Designing a minibinder against Arthrobacter homocysteine S-methyltransferase

A phenylalanine at the start of a helix is our landmark on this target, the homocysteine S-methyltransferase of Arthrobacter. Beside it runs a strand that pairs with the first strand of our 66-residue minibinder.

Here is the target: MLEQPQLIKQVHRDYFDAGAEIAITSSYQATPQGFAGRGIAEAEALELVALSVRLADEARGEFLVENPDAGPLLIAGSVGPYGAYLADGSEYRGDYVLTQREFKEFHRPRIGALVEARVGLLACETLPSFAEAEALLALVPDDAAGYRCCGNVDEALASRSGQNVPPPVSPSGYSRWSWATLGSSSSAP

And here is the starting binder: MNLRIVIIPEGRRYVIIQDVDTGEMLVASAPLSNEFVARVDRDGSLRVYLEDENGNRRLLRVFRRQ

Here is the predicted structure of the unmutated complex.
Amino acid sequence: MLEQPQLIKQVHRDYFDAGAEIAITSSYQATPQGFAGRGIAEAEALELVALSVRLADEARGEFLVENPDAGPLLIAGSVGPYGAYLADGSEYRGDYVLTQREFKEFHRPRIGALVEARVGLLACETLPSFAEAEALLALVPDDAAGYRCCGNVDEALASRSGQNVPPPVSPSGYSRWSWATLGSSSSAP
Amino acid sequence: MNLRIVIIPEGRRYVIIQDVDTGEMLVASAPLSNEFVARVDRDGSLRVYLEDENGNRRLLRVFRRQ
């Protein structure tokens, strides 16, 4: 992401051209803690998170110029688990133990940057632990910055899939949600 | 286990919680005076509630360990 932002934008555009209706930002592994290990200050790390949203938004805007009748297109801010920061396979095993406070402090800065960049939704992926899910749900309070957990996503997802609930998500082939935009490796800086 | 949580930050409140491995799913929205609350129970299950402004909770879904 640091060296090839135009390539990331082109990938988002390619997925919109292929029929994706939700672009997932390249922020799955983009955390201040992960970037600090690479010598990147927290402020710059959060600017990279915001850039991931801007690249998806620019690709969406360019696609809509050429396809003005396209249906609603959403930008999802991607949030990977603590195990993705460890980068040792624990995002699949869930064998890390943090307190609720530690989970919240880990996730809060990236979520804040995604919300400030005005993503349409947050997509918290590959959560191997209920304790982490509990913490993530608690981070989006109903009165902070005016955000709440509700909207028209259920109707949009149901009507596009022909089902009352979204189908099970896989990186390819399952739904009009294109998780393939952000497969397990696409958000890594 | 592989959970996915989708949250809409603005507009109408909405959450999707999906266990990708089992296909179990909660799809829910909340009135403005309510909020989603989750707790990990002693048996290790995740319980998701809707809490009203008075603190009363209604259980929406239980996700169990495999």

All structures and binding effects here are computed rather than measured, so they may be mistaken.

At the start, binder residues M1, L3, V40, L46, F63 and R65 surround that phenylalanine, the target's F130. Every residue we meet with a number above 66 is the target's, and the rest are the binder's. Each design is built from, and compared with, the best so far, which we call the current lead.

Design 1. We begin with L3->M, at a first-strand leucine that rests against L127 and F130 and shares backbone hydrogen bonds with T126 and L127. The mutation is predicted to diminish binding and is dropped. No reliable pose emerges, so we can only suspect that flexible methionine fits less snugly than branched leucine.

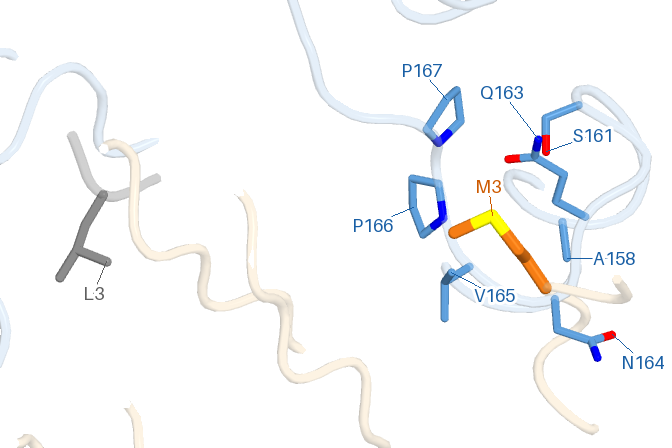
L3->M is overlaid on the earlier pose with target S161, V165 and P166, the old side chain gray, the new one orange and target residues blue. Each close-up shows one of several predicted models, with close polar atoms joined by dashes; a bond that most other predictions lack is treated as absent in the text.

Design 2. Y14->R replaces a second-strand tyrosine that lies against D154. This design scores above the start and becomes the current lead. The pose shifts, and arginine keeps the contact while adding a salt bridge to D154. Pairing opposite charges is the likely benefit.

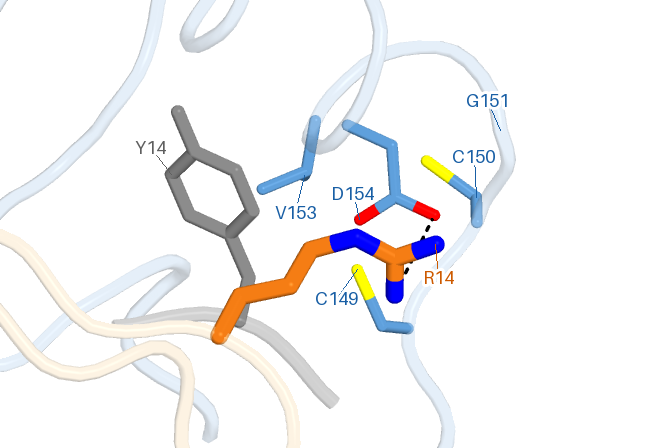
Y14->R is shown with target V153 and D154.

Design 3. Now take M1->F, E10->G, R14->Y and R39->K. M1 touches P128, S129 and F130, loop residue E10 meets C149 near the like-charged D154, R14 bridges to D154, and R39 grazes E134. The combination scores far below the current lead and has no dependable pose. Giving up arginine 14 probably contributes, though the other mutations may too.

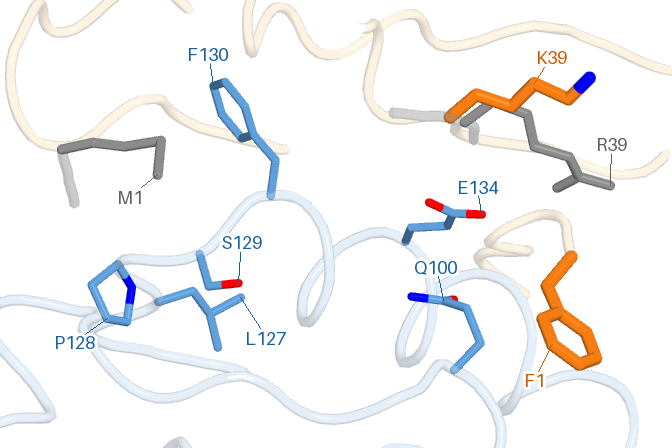
M1->F and R39->K are overlaid on the earlier pose near target P128, F130 and E134.

Design 4. E10->D shortens the acid beside C149, I17->L alters a contact with L137, and G23->P changes a third-strand residue without a steady partner. Together they are predicted to diminish binding sharply. D10 only brushes A144 and Y147, L17 hardly reaches L137, and L3 loses its backbone bond to T126. Proline may distort its strand, but its effect is not isolated.

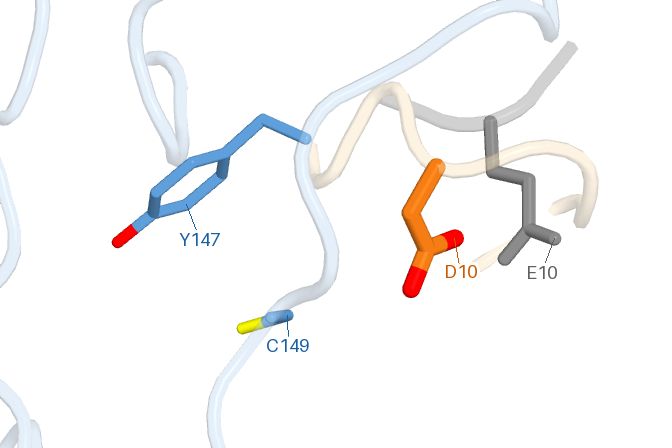
E10->D appears with target Y147 and C149.

Design 5. We combine N2->H, V6->I and E10->G, where N2 skims T126 and L127, V6 sits on L121, and E10 meets C149. The design scores level with the current lead, which stays. H2 bonds to the backbone of Y92 and I6 adds W177, but M1 leaves P128 and S129. Gains and losses may cancel.

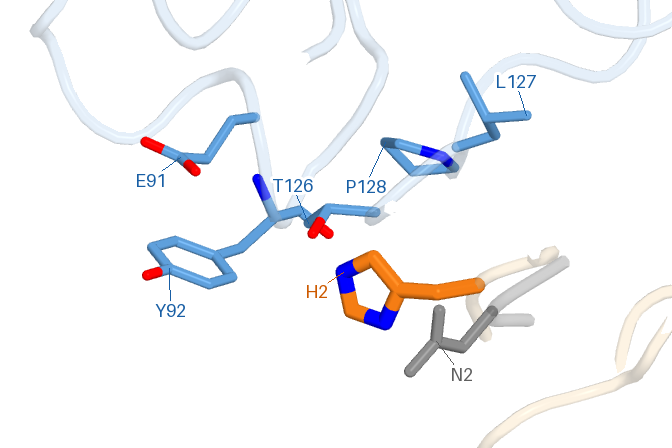
N2->H is drawn with target Y92, T126 and P128.

Design 6. What about V6->I alone, enlarging the first-strand valine on L121? It scores below the current lead. Isoleucine reaches W179 as well, but the pose shifts and both I5 and I17 lose L137. Here, the extra bulk seems to cost packing elsewhere.

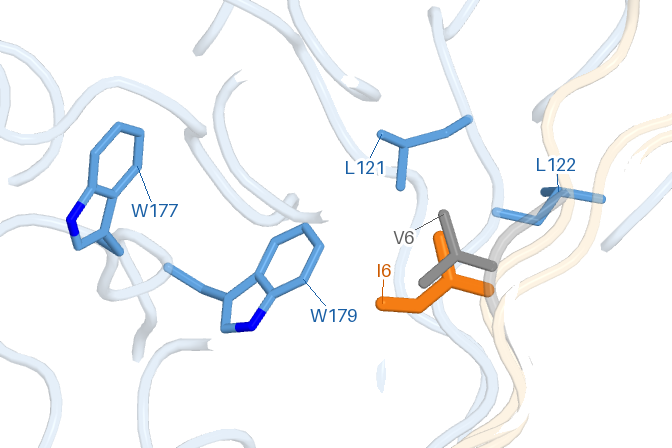
V6->I appears with target L121, W177 and W179.

Design 7. L3->Q and L46->N make neighbors of F130 polar, while V6->I and R14->S change the partners of L121 and D154. The set is predicted to diminish binding greatly, and the binder cannot be placed with confidence. Amides probably suit the phenyl ring poorly, and serine cannot form a salt bridge.

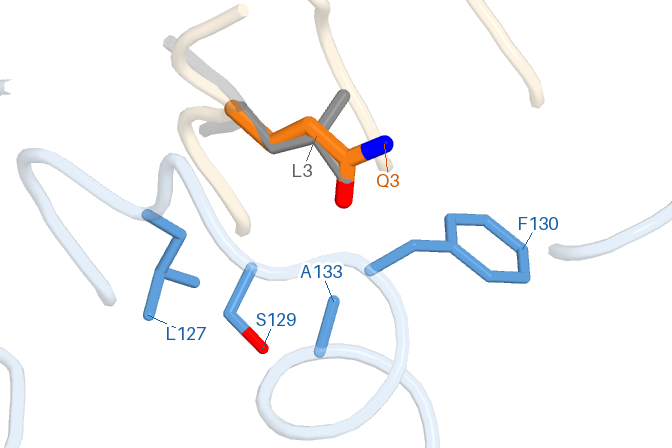
L3->Q is shown with target L127, F130 and A133.

Design 8. R14->S, T22->V and F63->Y alter the partner of D154, a loop residue with no steady contact, and a neighbor of F130. The result scores below the current lead. Y63 still meets F130, V22 stays clear, and S14 scarcely reaches D154, so the missing salt bridge is the natural suspect.

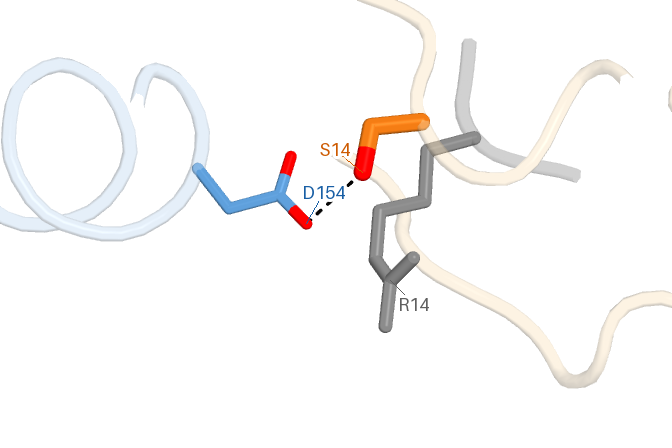
R14->S is drawn with target D154.

Design 9. Consider V6->I, P9->Q and R65->K, where V6 touches L121, P9 touches L121 and Y147, and R65 touches F130. They are predicted to boost binding, and all enter the current lead. I6 now meets A123, K65 keeps F130, and Q9 lies against V140 while hydrogen-bonding to the backbone of P141 and D143. Glutamine can donate hydrogen bonds that proline cannot, which may help, but the credit belongs to the group.

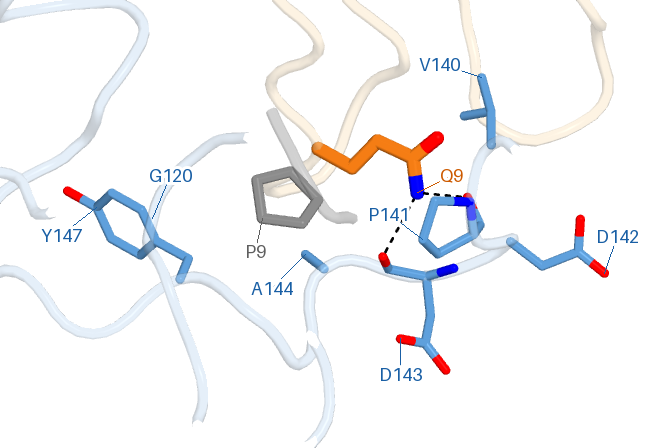
P9->Q appears with target V140, P141 and D143.

Design 10. L3->I and L46->A change residues on F130, E10->D changes one now touching Y147 and bonded to the backbone of V153, and L32->M changes one grazing D142. Predicted binding hardly moves, and none is kept. Both I3 and A46 still contact F130, suggesting that this patch accepts some nonpolar substitutes.

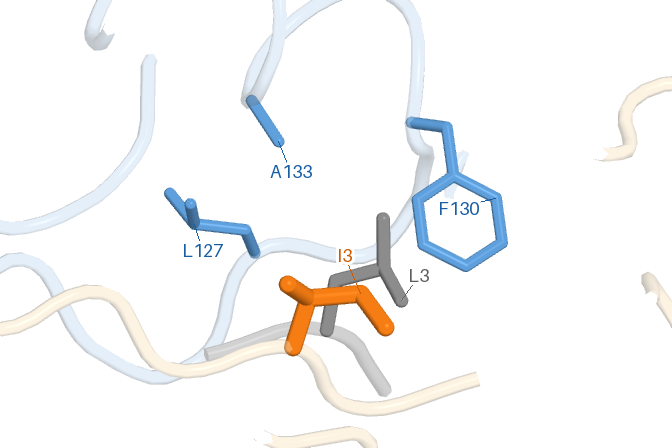
L3->I is shown with target L127, F130 and A133.

Design 11. N2->H comes alone, at the loop asparagine that skims T126 and L127. It scores about even with the current lead and is set aside. Histidine bonds to the backbone of E91 and Y92, while Q9 loses V140 and R13 loses D142. Extra hydrogen bonds, it seems, need not bring a net gain.

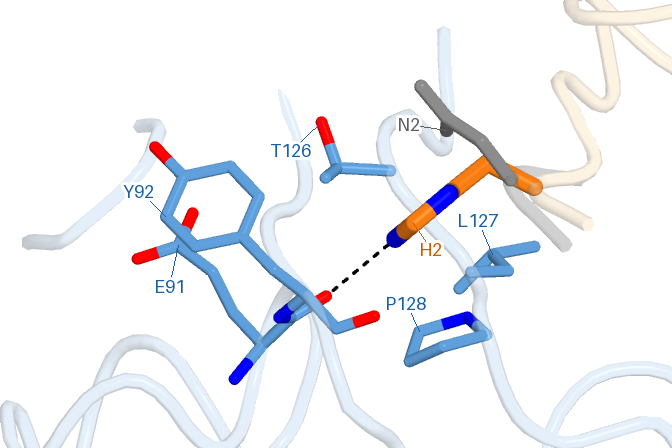
N2->H appears with target E91, Y92 and P128.

Design 12. I8->A trims a first-strand side chain lying against L121 and V153. Predicted binding is essentially unchanged, so the current lead stands. Alanine makes only glancing contacts, which suggests that bulk here contributes little.

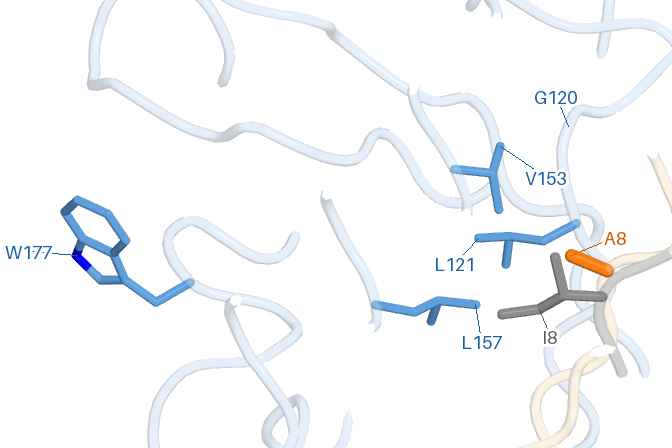
I8->A is drawn with target L121, V153 and L157.

Design 13. G11->F, V15->F and M25->F introduce aromatic rings where G11 grazes A144, V15 grazes L137, and M25 has no steady partner. This scores far below the current lead. The binder sits differently, with F11 on Y92 and F25 on L137 and G151. Perhaps the earlier arrangement cannot accommodate the combined bulk.

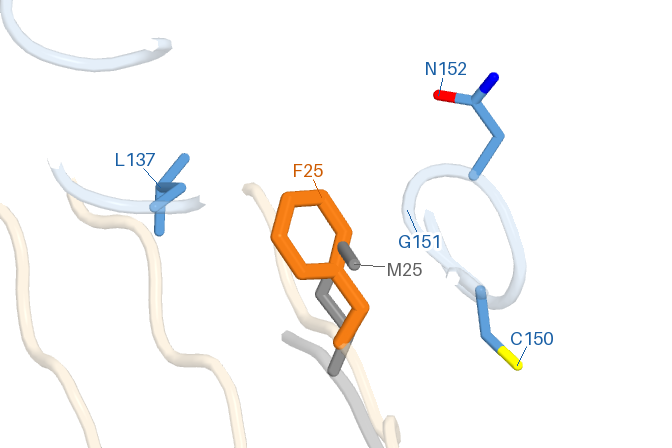
M25->F is shown with target L137 and G151, with the old binder overlaid.

Design 14. M1->F and L3->A change contacts with F130, while E10->S and R14->I change those with Y147 and D154. The mutations are predicted to diminish binding severely. In a different pose, A3 pairs with G120 and L122, and I14 lands on F130. The original side chains may help hold the strands in register.

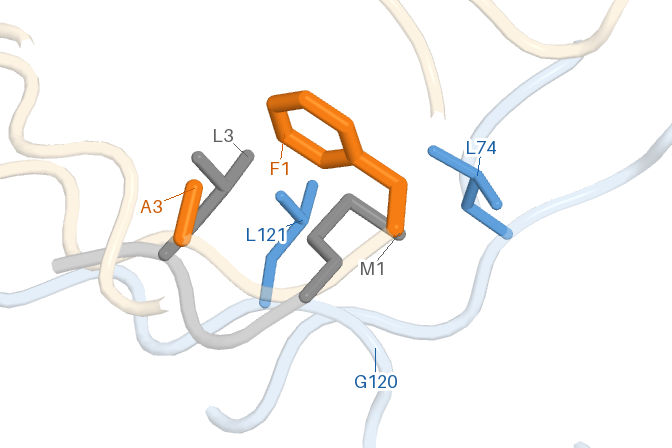
L3->A and M1->F appear with target G120 and L121, with the old binder overlaid.

Design 15. Here we have N2->H, I6->S, I8->A and Q9->P. N2 skims T126, I6 touches A123, I8 touches L121 and V153, and Q9 bonds to P141 and D143. The design scores far below the current lead, without a trustworthy pose. Since N2->H and I8->A are each neutral alone, suspicion falls on positions 6 and 9, or on the combination.

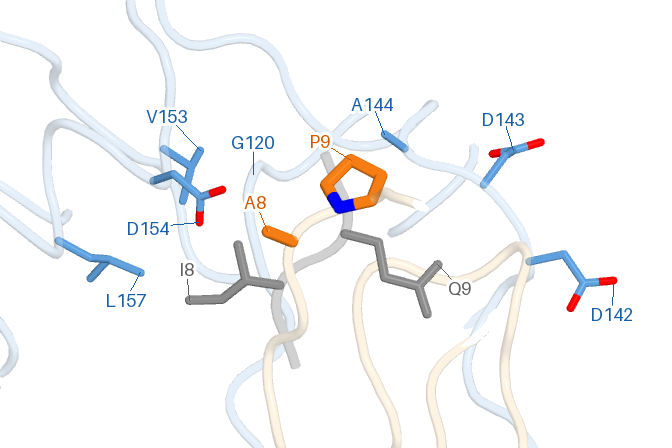
Q9->P and I8->A are overlaid on the earlier pose near target D143 and V153.

Design 16. I8->A and E10->G shrink neighbors of V153, G11->Y enlarges a loop residue grazing A144, and Q18->E changes one without steady contact. The design scores above the current lead and replaces it. Y11 lies against D154 and makes a backbone hydrogen bond to it, R14 gains L157, and E18 stays clear. Removing an acid near D154 while adding a ring may suit this loop, though neither change is tested alone.

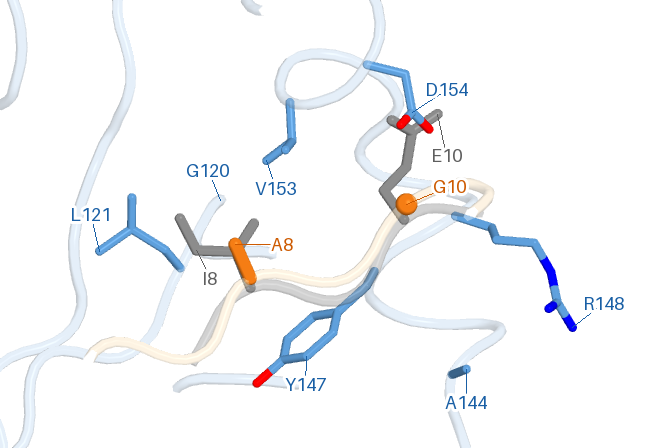
I8->A and E10->G are drawn with target L121, V153 and D154.

Design 17. Take L3->T, Q9->E, R14->S and L32->D. L3 touches L127 and F130, Q9 now rests on Y147, R14 bridges to D154, and L32 has no steady partner. The set is predicted to diminish binding markedly. T3 keeps its backbone bonds but loses the packing, E9 stays on Y147, and both S14 and Y11 let go of D154. Strand pairing apparently needs side-chain support.

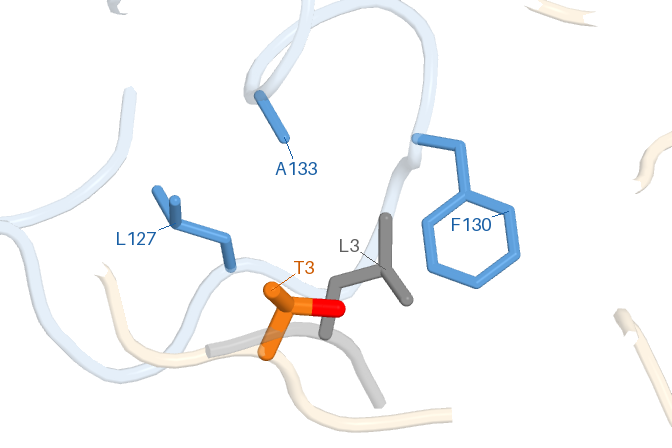
L3->T appears with target L127, F130 and A133.

Design 18. V27->T puts a hydroxyl on a third-strand residue with no steady target contact. It scores far below the current lead. T27 touches S161, while R14 loses its salt bridge to D154 and Y11 loses its packing there. Those losses may explain the drop, but the contacts do not show how so small a change causes them.

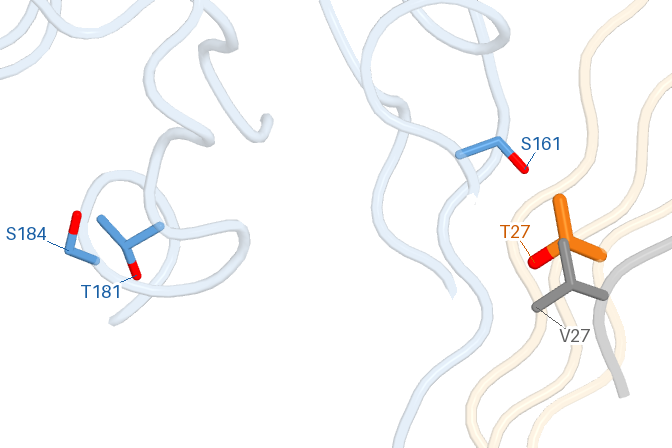
V27->T is shown with target S161, T181 and S184.

The best overall is design 16, which scores far above the start. It carries V6->I, I8->A, P9->Q, E10->G, G11->Y, Y14->R, Q18->E and R65->K.

Its sequence is: MNLRIIIAQGYRRRVIIEDVDTGEMLVASAPLSNEFVARVDRDGSLRVYLEDENGNRRLLRVFRKQ

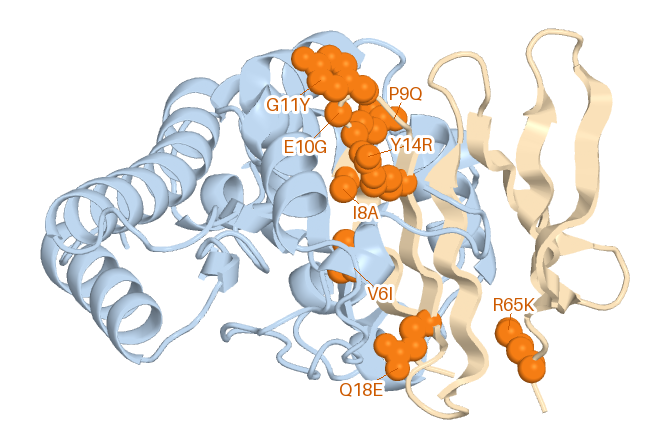
The whole final complex shows the target in pale blue and the binder in pale orange, with side chains that differ from the start as orange spheres.

So what does this target want? The predictions favor a binder strand that pairs through L3, I5 and I7 with target L122, C124, T126 and L127, while R4 bridges to E125. They favor nonpolar packing around F130, supplied by M1, L3, V40, L46, F63 and the side chain of K65. Position 3 does best with leucine, or perhaps isoleucine.

At target D154, they favor a positive partner, and arginine 14 is the only mutation predicted to boost binding on its own. Glutamine 9 and tyrosine 11 are supported only as parts of groups, and position 8 can be small. The predictions argue against methionine or small or polar residues at position 3, against losing arginine 14, against adding phenylalanines at 11, 15 and 25 together, and against threonine in place of valine 27.